# Fitting an antibody Fv to a SUF system regulator

The site posed a problem of mixed chemistry: nonpolar side chains lay among charged and polar ones, so a binder had to cover the former while leaving the latter water or hydrogen-bond partners. The target was a SUF system Fe-S cluster assembly regulator from unclassified Gammaproteobacteria. All structures and binding effects were model predictions, and experiments might disagree.

Target sequence: MLRISKLTDYATLIMSHLAADPERLESAAVIADALHLGLPTVSKLLKLLADAGLVTSARGSDGGYRLARSPAQITLSDVIAAIDGDLALTICCEGDKLCSLNMTCTIQDNWKVINHMVQDLLAQFTVKDMTSPLRSKSWLYGK

Starting Fv: VH: EVQLVESGGGLVQPGGSLRLSCAASGFDLLFGPIHWVRQAPGKGLEWVAAIRPILGDTYYADSVKGRFTISADTSKNTAYLQMNSLRAEDTAVYYCSRDYRSTREEVWGQGTLVTVSS VL: DIQMTQSPSSLSASVGDRVTITCRASQDILYSVAWYQQKPGKAPKLLIYSNDSLQSGVPSRFSGSRSGTDFTLTISSLQPEDFATYYCQQTYDDTPTFGQGTKVEIK

In silico complex, binder last:
Amino acid sequence: MLRISKLTDYATLIMSHLAADPERLESAAVIADALHLGLPTVSKLLKLLADAGLVTSARGSDGGYRLARSPAQITLSDVIAAIDGDLALTICCEGDKLCSLNMTCTIQDNWKVINHMVQDLLAQFTVKDMTSPLRSKSWLYGK
Amino acid sequence: EVQLVESGGGLVQPGGSLRLSCAASGFDLLFGPIHWVRQAPGKGLEWVAAIRPILGDTYYADSVKGRFTISADTSKNTAYLQMNSLRAEDTAVYYCSRDYRSTREEVWGQGTLVTVSS
Amino acid sequence: DIQMTQSPSSLSASVGDRVTITCRASQDILYSVAWYQQKPGKAPKLLIYSNDSLQSGVPSRFSGSRSGTDFTLTISSLQPEDFATYYCQQTYDDTPTFGQGTKVEIK
Repeated sequence: MLRISKLTDYATLIMSHLAADPERLESAAVIADALHLGLPTVSKLLKLLADAGLVTSARGSDGGYRLARSPAQITLSDVIAAIDGDLALTICCEGDKLCSLNMTCTIQDNWKVINHMVQDLLAQFTVKDMTSPLRSKSWLYGK
Repeated sequence: EVQLVESGGGLVQPGGSLRLSCAASGFDLLFGPIHWVRQAPGKGLEWVAAIRPILGDTYYADSVKGRFTISADTSKNTAYLQMNSLRAEDTAVYYCSRDYRSTREEVWGQGTLVTVSS
Repeated sequence: DIQMTQSPSSLSASVGDRVTITCRASQDILYSVAWYQQKPGKAPKLLIYSNDSLQSGVPSRFSGSRSGTDFTLTISSLQPEDFATYYCQQTYDDTPTFGQGTKVEIK
């Protein structure tokens, strides 16, 4: 079953929360309290998001975290990659180690194509999109 | 190979209409948001419009709102810019480009010239 | 629309010079700036996105930095192929506007 991790789900909540006021710096403690999440979890996720360049931090008494880029420029693919690493639908898509273990080139290549298409789909949705219901938008232009 | 090709430019009188096309190849337009950017002769770049076909949302520069309409036909893998009520200041080379955000792969067309003159 | 005020409009420099180009945003845009290079008769080429991330294939002599709403493109040692016009673009909102451009010419 395809499922994003619980930590990626929480990271998306953190990013959506920061998107509400992108210019404001907030401490990990304030974010954790607002989202009703444990502080150690929020601190870990903010570190992962910062390491991926999705949030930035500042030191000092007025320090904290905010988005590093516009909510419209940060994709769900970016958030997933920051927390769970690159999407891989099969073992072969996680890297090339297991691809040398005698699977047919055609099947492996086809899974890589499908994996890329799923990554492209997730890359079409942004943190900004997640702040409002997607059902209020048309899936087809000019429908 | 990922490629964008603009077409439909030409000479048109003020108040006239013109439709530009941006044909995409090497990727599915459904997953590739498209921008139109124009450049008047000897001038800088001006962002004009954008469409994200998967959600159907469109955006316009203030200078073209109400006059230009961006659209996409994913069955033809082509985006369009319908330009109405054209003015002399709309004279430019019009580029289409793929939004960089999702793929980290930047693509521009070679541009198509639109001249608005009596 | 967010305005990007780019300066200077032109500059002259020699090969090997350090070159800086500045854009000021009309509001806080975080790190949401892209830099483009354009040569005559060609489409623009993305150099830097998200303020300081180099696009694939762009030489490391190009760098970006931010101080508040002021953004700077730096070319640490100008090369013959770097004589071009440079544009900043804010990528903060859904209407990503450009600066006016800076033409870098041979001294």

H: and L: mark the binder's heavy and light chains, and unprefixed residues belong to the target. Numbering ran sequentially along each chain, without an antibody scheme. Each mutant was compared with the template, the best design so far.

## Mutant 1

The model suggested that H: tyrosine 100 to glutamine with L: leucine 30 to glutamate left affinity lower than before. L:Leu30 had rested against Arg66 and Arg69, while H:Tyr100 had no lasting contact. Glutamate can pair with arginine but offers less nonpolar surface. The mutant could not be placed reliably, leaving the cause uncertain.

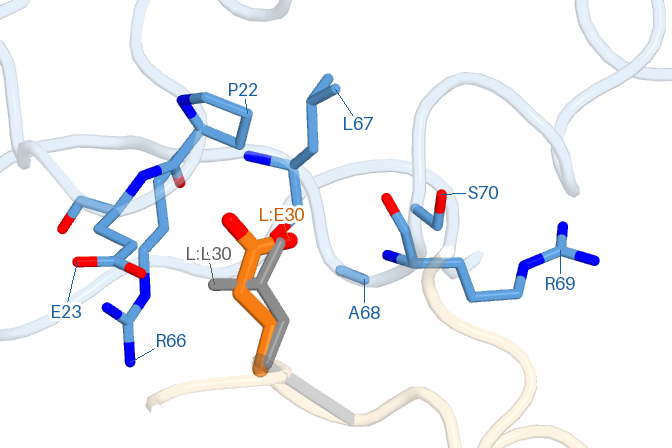
L: leucine 30 to glutamate, overlaid on the template's pose near Arg66 and Arg69, with the old side chain gray, the new orange and the target blue. Each close-up shows one of several predicted models, with close polar atoms joined by dashes; some don't hold up in repeat predictions, and the text doesn't count them.

## Mutant 2

Changing H: aspartate 28 to leucine and H: proline 53 to leucine made predicted binding stronger, and this became the template. H:Pro53 had grazed Trp139, and neither leucine held a steady contact. H:Leu55 gained packing against Asp129, but the contacts did not clearly explain the improvement.

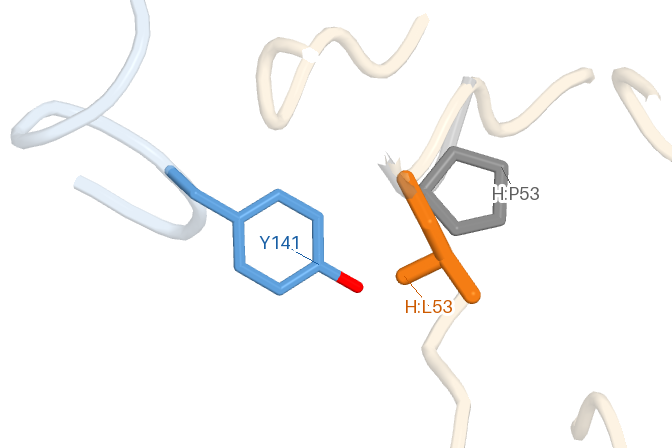
H: proline 53 to leucine, with Tyr141.

## Mutant 3

For the binder carrying H: glycine 32 to tyrosine and H: isoleucine 54 to valine, modelled association was strongly disfavored. The H:Gly32 backbone had hydrogen-bonded to Gln124, and H:Ile54 had covered Gln124 and Phe125. No dependable pose emerged; a ring in place of glycine may have crowded the loop.

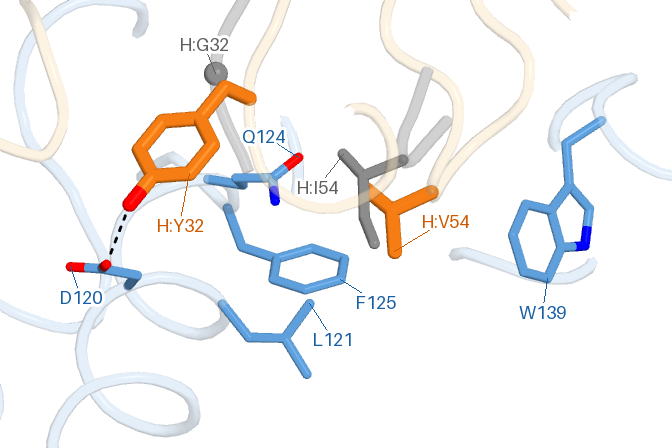
H: isoleucine 54 to valine and H: glycine 32 to tyrosine, with Gln124 and Phe125.

## Mutant 4

In the computation, H: threonine 58 to asparagine with L: serine 32 to glycine appeared to compromise binding. H:Thr58 had no regular partner, whereas L:Ser32 had hydrogen-bonded to Gln73 and the Ser70 backbone. Losing that hydroxyl seemed the likelier cause, although the new geometry was unresolved.

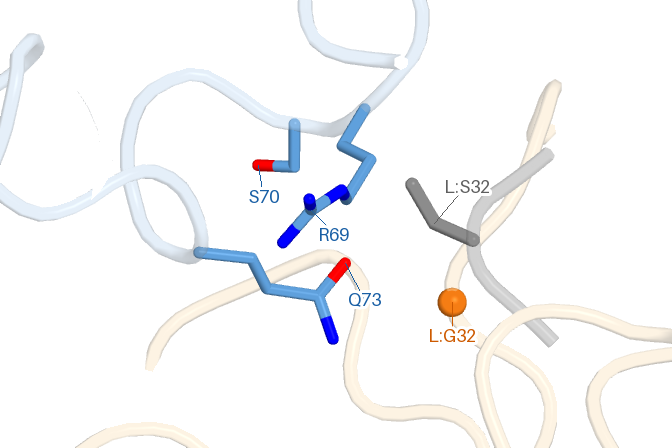
L: serine 32 to glycine, with Ser70 and Gln73.

## Mutant 5

Next came H: leucine 55 to isoleucine with L: leucine 30 to histidine, giving a looser predicted binder. H:Leu55 had contacted Phe125, Asp129 and Leu134, and L:Leu30 had lain along Arg66 through Arg69. Altered branching or the polar ring could have spoiled this packing, but no trustworthy structure distinguished them.

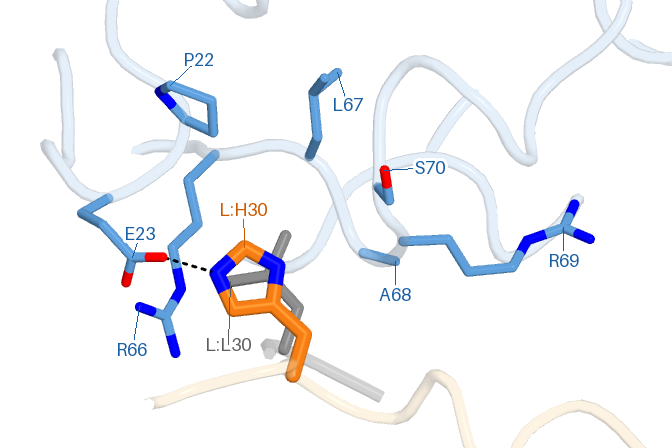
L: leucine 30 to histidine, with Arg66 through Ser70.

## Mutant 6

In the mutant with H: isoleucine 54 to glutamine and H: serine 102 to glutamine, predicted recognition was far poorer. H:Ser102 had only brushed Thr75, Ala123 and Gln124. Placement was uncertain, but an amide plausibly suited Phe125 less well than the hydrocarbon of H:Ile54.

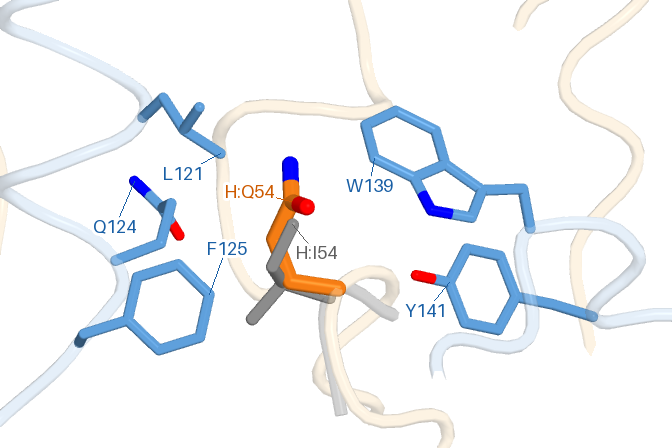
H: isoleucine 54 to glutamine, with Gln124 and Phe125.

## Mutant 7

The model suggested that H: leucine 55 to serine with L: aspartate 93 to phenylalanine left affinity much lower. L:Asp93 had no persistent contact, and the mutant found no convincing orientation. Serine was probably too small and polar to cover Phe125 and Leu134.

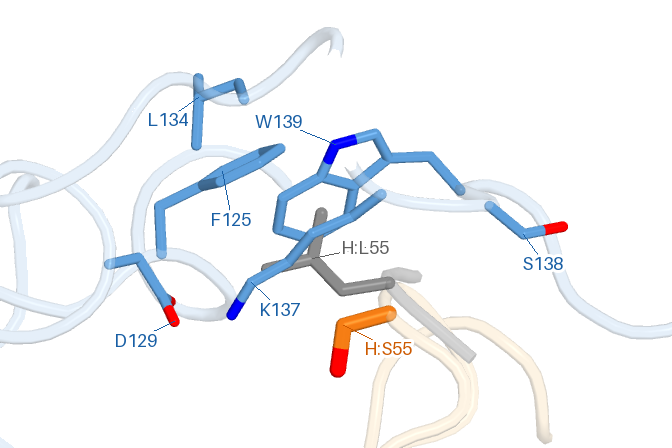
H: leucine 55 to serine, with Phe125 and Leu134.

## Mutant 8

Changing H: phenylalanine 31 to leucine and H: glycine 56 to aspartate made little difference to predicted binding, so the template stayed. H:Leu31 kept the packing against Asp120 and Leu121 and the backbone bond to Gln124, while trading Gln124 packing for Met117. An aromatic ring thus seemed dispensable. H:Asp56 merely skimmed Ser138.

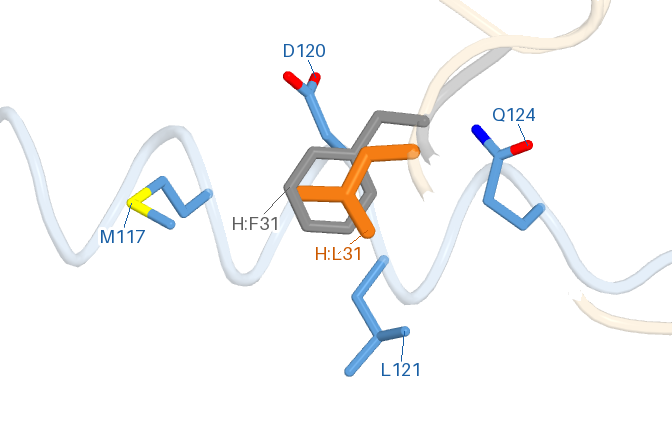
H: phenylalanine 31 to leucine, with Met117, Asp120 and Leu121.

## Mutant 9

For the binder carrying H: leucine 55 to methionine and H: serine 102 to asparagine, computed association was on par with the template, which was retained. Methionine preserved leucine's contacts and added Lys137, consistent with a preference for nonpolar reach. H:Asn102 remained peripheral, just meeting Thr75.

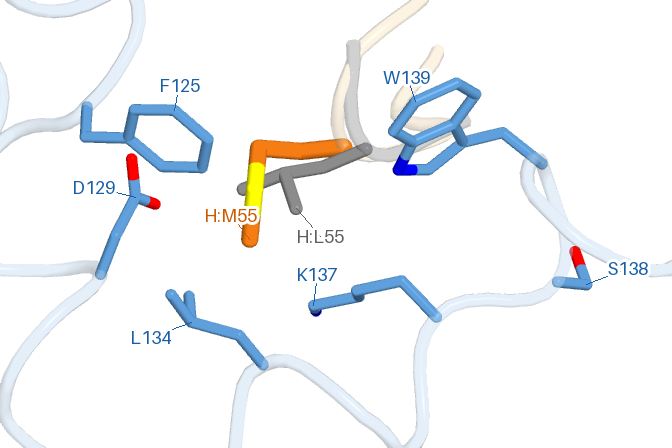
H: leucine 55 to methionine, with Phe125, Leu134 and Lys137.

## Mutant 10

In the prediction, H: arginine 104 to glutamine with L: serine 50 to glutamate appeared neutral, and neither was kept. Removing H:Arg104 cost a salt bridge to Asp78 but also removed a like charge near Arg69, perhaps an even trade. L:Glu50 leaned on Arg69 as serine had, without forming a salt bridge.

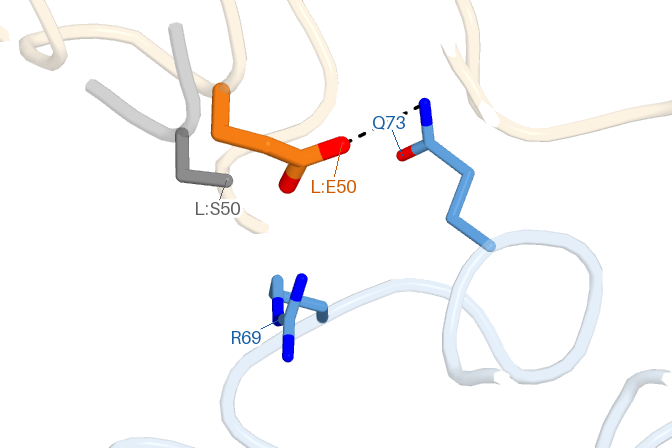
L: serine 50 to glutamate, with Arg69 and Gln73.

## Mutant 11

The replacements evaluated were L: serine 50 to tryptophan and L: aspartate 94 to tyrosine, and the result was a tighter predicted binder that became the template. L:Asp94 had formed a salt bridge with Lys128; tyrosine instead packed against Ala72 and Lys128 and hydrogen-bonded to Thr126 and Asp129. L:Trp50 lay against Arg69. Either ring's broader surface may have outweighed the loss of L:Tyr31 contacts with Thr56 and Ala68.

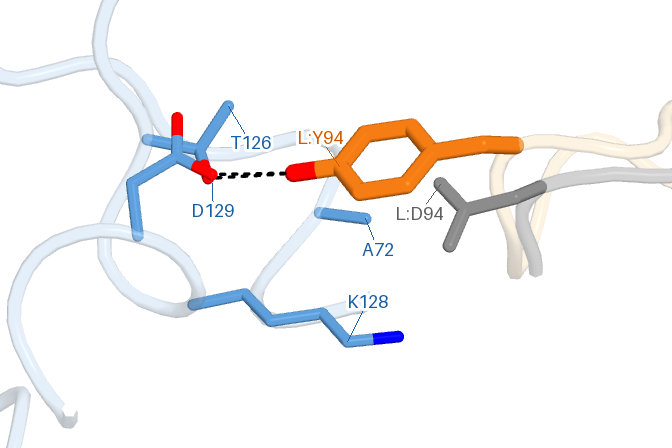
L: aspartate 94 to tyrosine, with Ala72, Thr126, Lys128 and Asp129.

## Mutant 12

With H: glycine 56 to aspartate and L: leucine 30 to glutamate, modelled recognition was poorer. H:Asp56 gained a salt bridge to Lys143. L:Glu30 exchanged Arg69 packing for a hydrogen bond to the Ser70 backbone, while L:Ser32 lost its own bond there. Suspicion fell on the glutamate, now present in two weaker mutants.

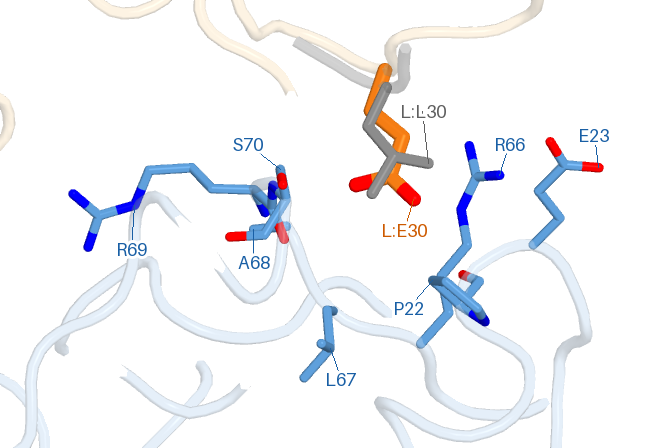
L: leucine 30 to glutamate, with Arg69 and Ser70.

## Mutant 13

The model suggested that H: isoleucine 54 to valine with H: arginine 101 to proline left affinity higher, and both were carried forward. Valine still covered Gln124 and Phe125. Proline gave up arginine's contact with Gln73 but may have reshaped the loop: H:Tyr100 now hydrogen-bonded to Asp120 and packed against it and Ala123, while H:Arg104 left Arg69 and Asp78. Valine's acceptance here pointed to H:Tyr32 as the likelier problem in mutant 3.

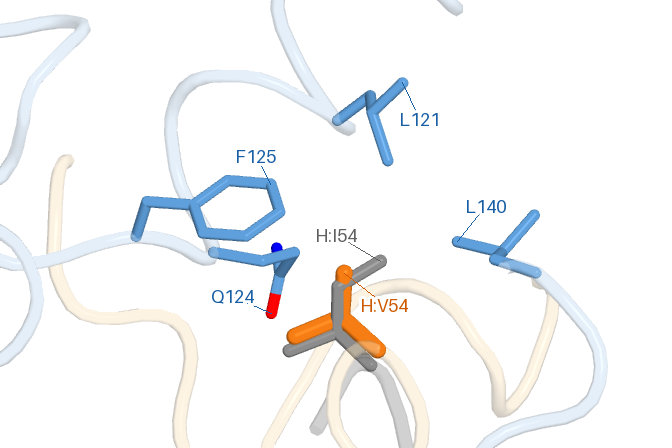
H: isoleucine 54 to valine, with Gln124 and Phe125.

## Mutant 14

Changing H: tyrosine 100 to arginine and L: tryptophan 50 to serine made predicted binding weaker. Arginine formed a salt bridge with Asp120 but lost tyrosine's packing, and serine scarcely reached Arg69. A charge pair apparently could not make up for removing both rings.

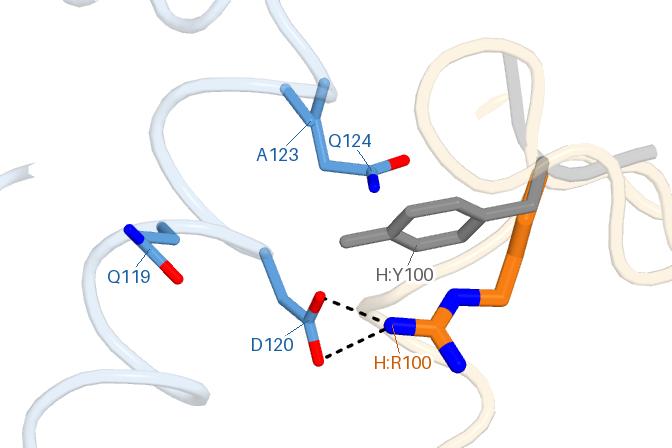
H: tyrosine 100 to arginine, with Asp120 and Ala123.

## Mutant 15

For the binder carrying H: valine 54 to isoleucine and L: leucine 30 to tyrosine, computed association was disfavored. Isoleucine added contact with Leu121, and tyrosine packed more widely and hydrogen-bonded to the Pro22 and Glu23 backbones. These gains did not explain the decline, although L:Ser32 again lost its bond to Ser70.

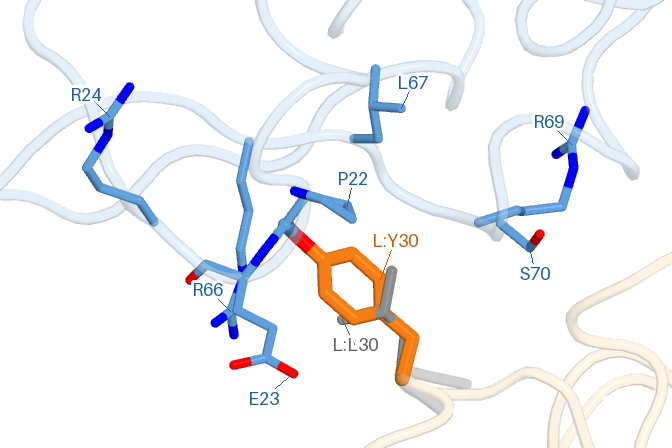
L: leucine 30 to tyrosine, with Pro22, Glu23 and Ser70.

## Mutant 16

As modelled, H: phenylalanine 31 to leucine with L: threonine 91 to tyrosine appeared to compromise binding. Leucine kept phenylalanine's packing partners. L:Thr91 had hydrogen-bonded to Gln73; tyrosine packed there and bonded through its backbone. Meanwhile H:Tyr100 lost Ala123, and H:Ser102 lost a bond to Thr75. Since H:Leu31 was tolerated earlier, the bulky tyrosine seemed more suspect.

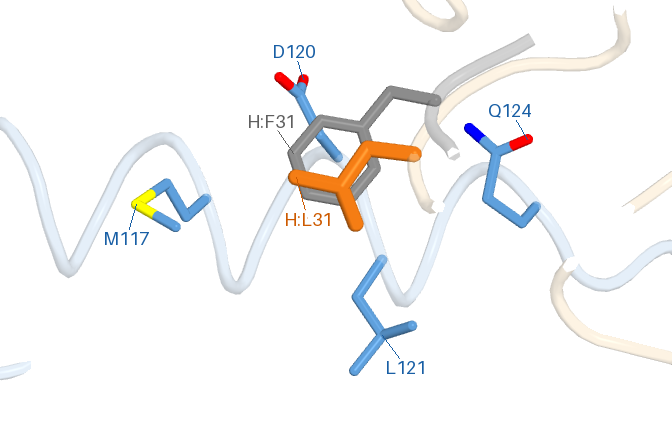
H: phenylalanine 31 to leucine, with Met117, Leu121 and Gln124.

## What the predictions favored

Mutant 13 was the best design, predicted to bind far better than the start, with moderate confidence in its interface. It carried H:Leu28, H:Leu53, H:Val54, H:Pro101, L:Trp50 and L:Tyr94.

Final Fv: VH: EVQLVESGGGLVQPGGSLRLSCAASGFLLLFGPIHWVRQAPGKGLEWVAAIRLVLGDTYYADSVKGRFTISADTSKNTAYLQMNSLRAEDTAVYYCSRDYPSTREEVWGQGTLVTVSS VL: DIQMTQSPSSLSASVGDRVTITCRASQDILYSVAWYQQKPGKAPKLLIYWNDSLQSGVPSRFSGSRSGTDFTLTISSLQPEDFATYYCQQTYDYTPTFGQGTKVEIK

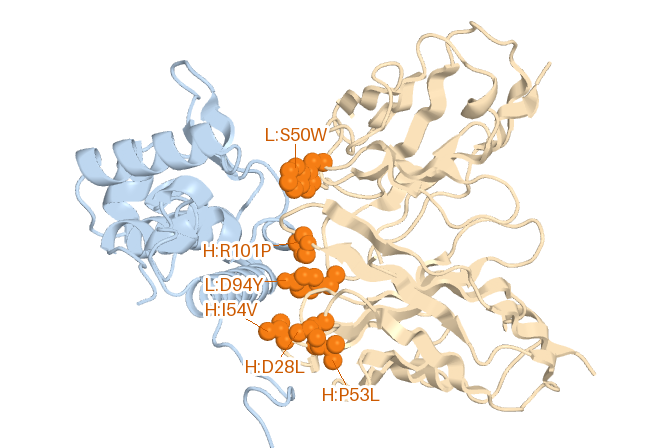
The final complex, with the target pale blue, the binder pale orange and side chains changed from the start as orange spheres.

Replacements came in pairs, so individual preferences remained inferences. On the heavy chain, the predictions favored nonpolar side chains facing Met117, Leu121 and Phe125: phenylalanine or possibly leucine at H:31, valine at H:54, and leucine or methionine at H:55. Around them, H:Gly32 bonded to Gln124, H:Arg52 paired with Asp129, and H:Tyr100, beside H:Pro101, engaged Asp120.

On the light chain, they favored L:Leu30 and L:Trp50 against Arg69, L:Tyr94 combining packing and hydrogen bonds around Lys128, and small hydroxyl side chains at L:32 and L:91 for the Ser70 and Gln73 patch.

They argued against polar residues at H:54 and H:55, bulk at H:32 and L:91, glycine at L:32, and glutamate, histidine or tyrosine at L:30. New salt bridges brought no predicted benefit in mutants that also gave up existing packing.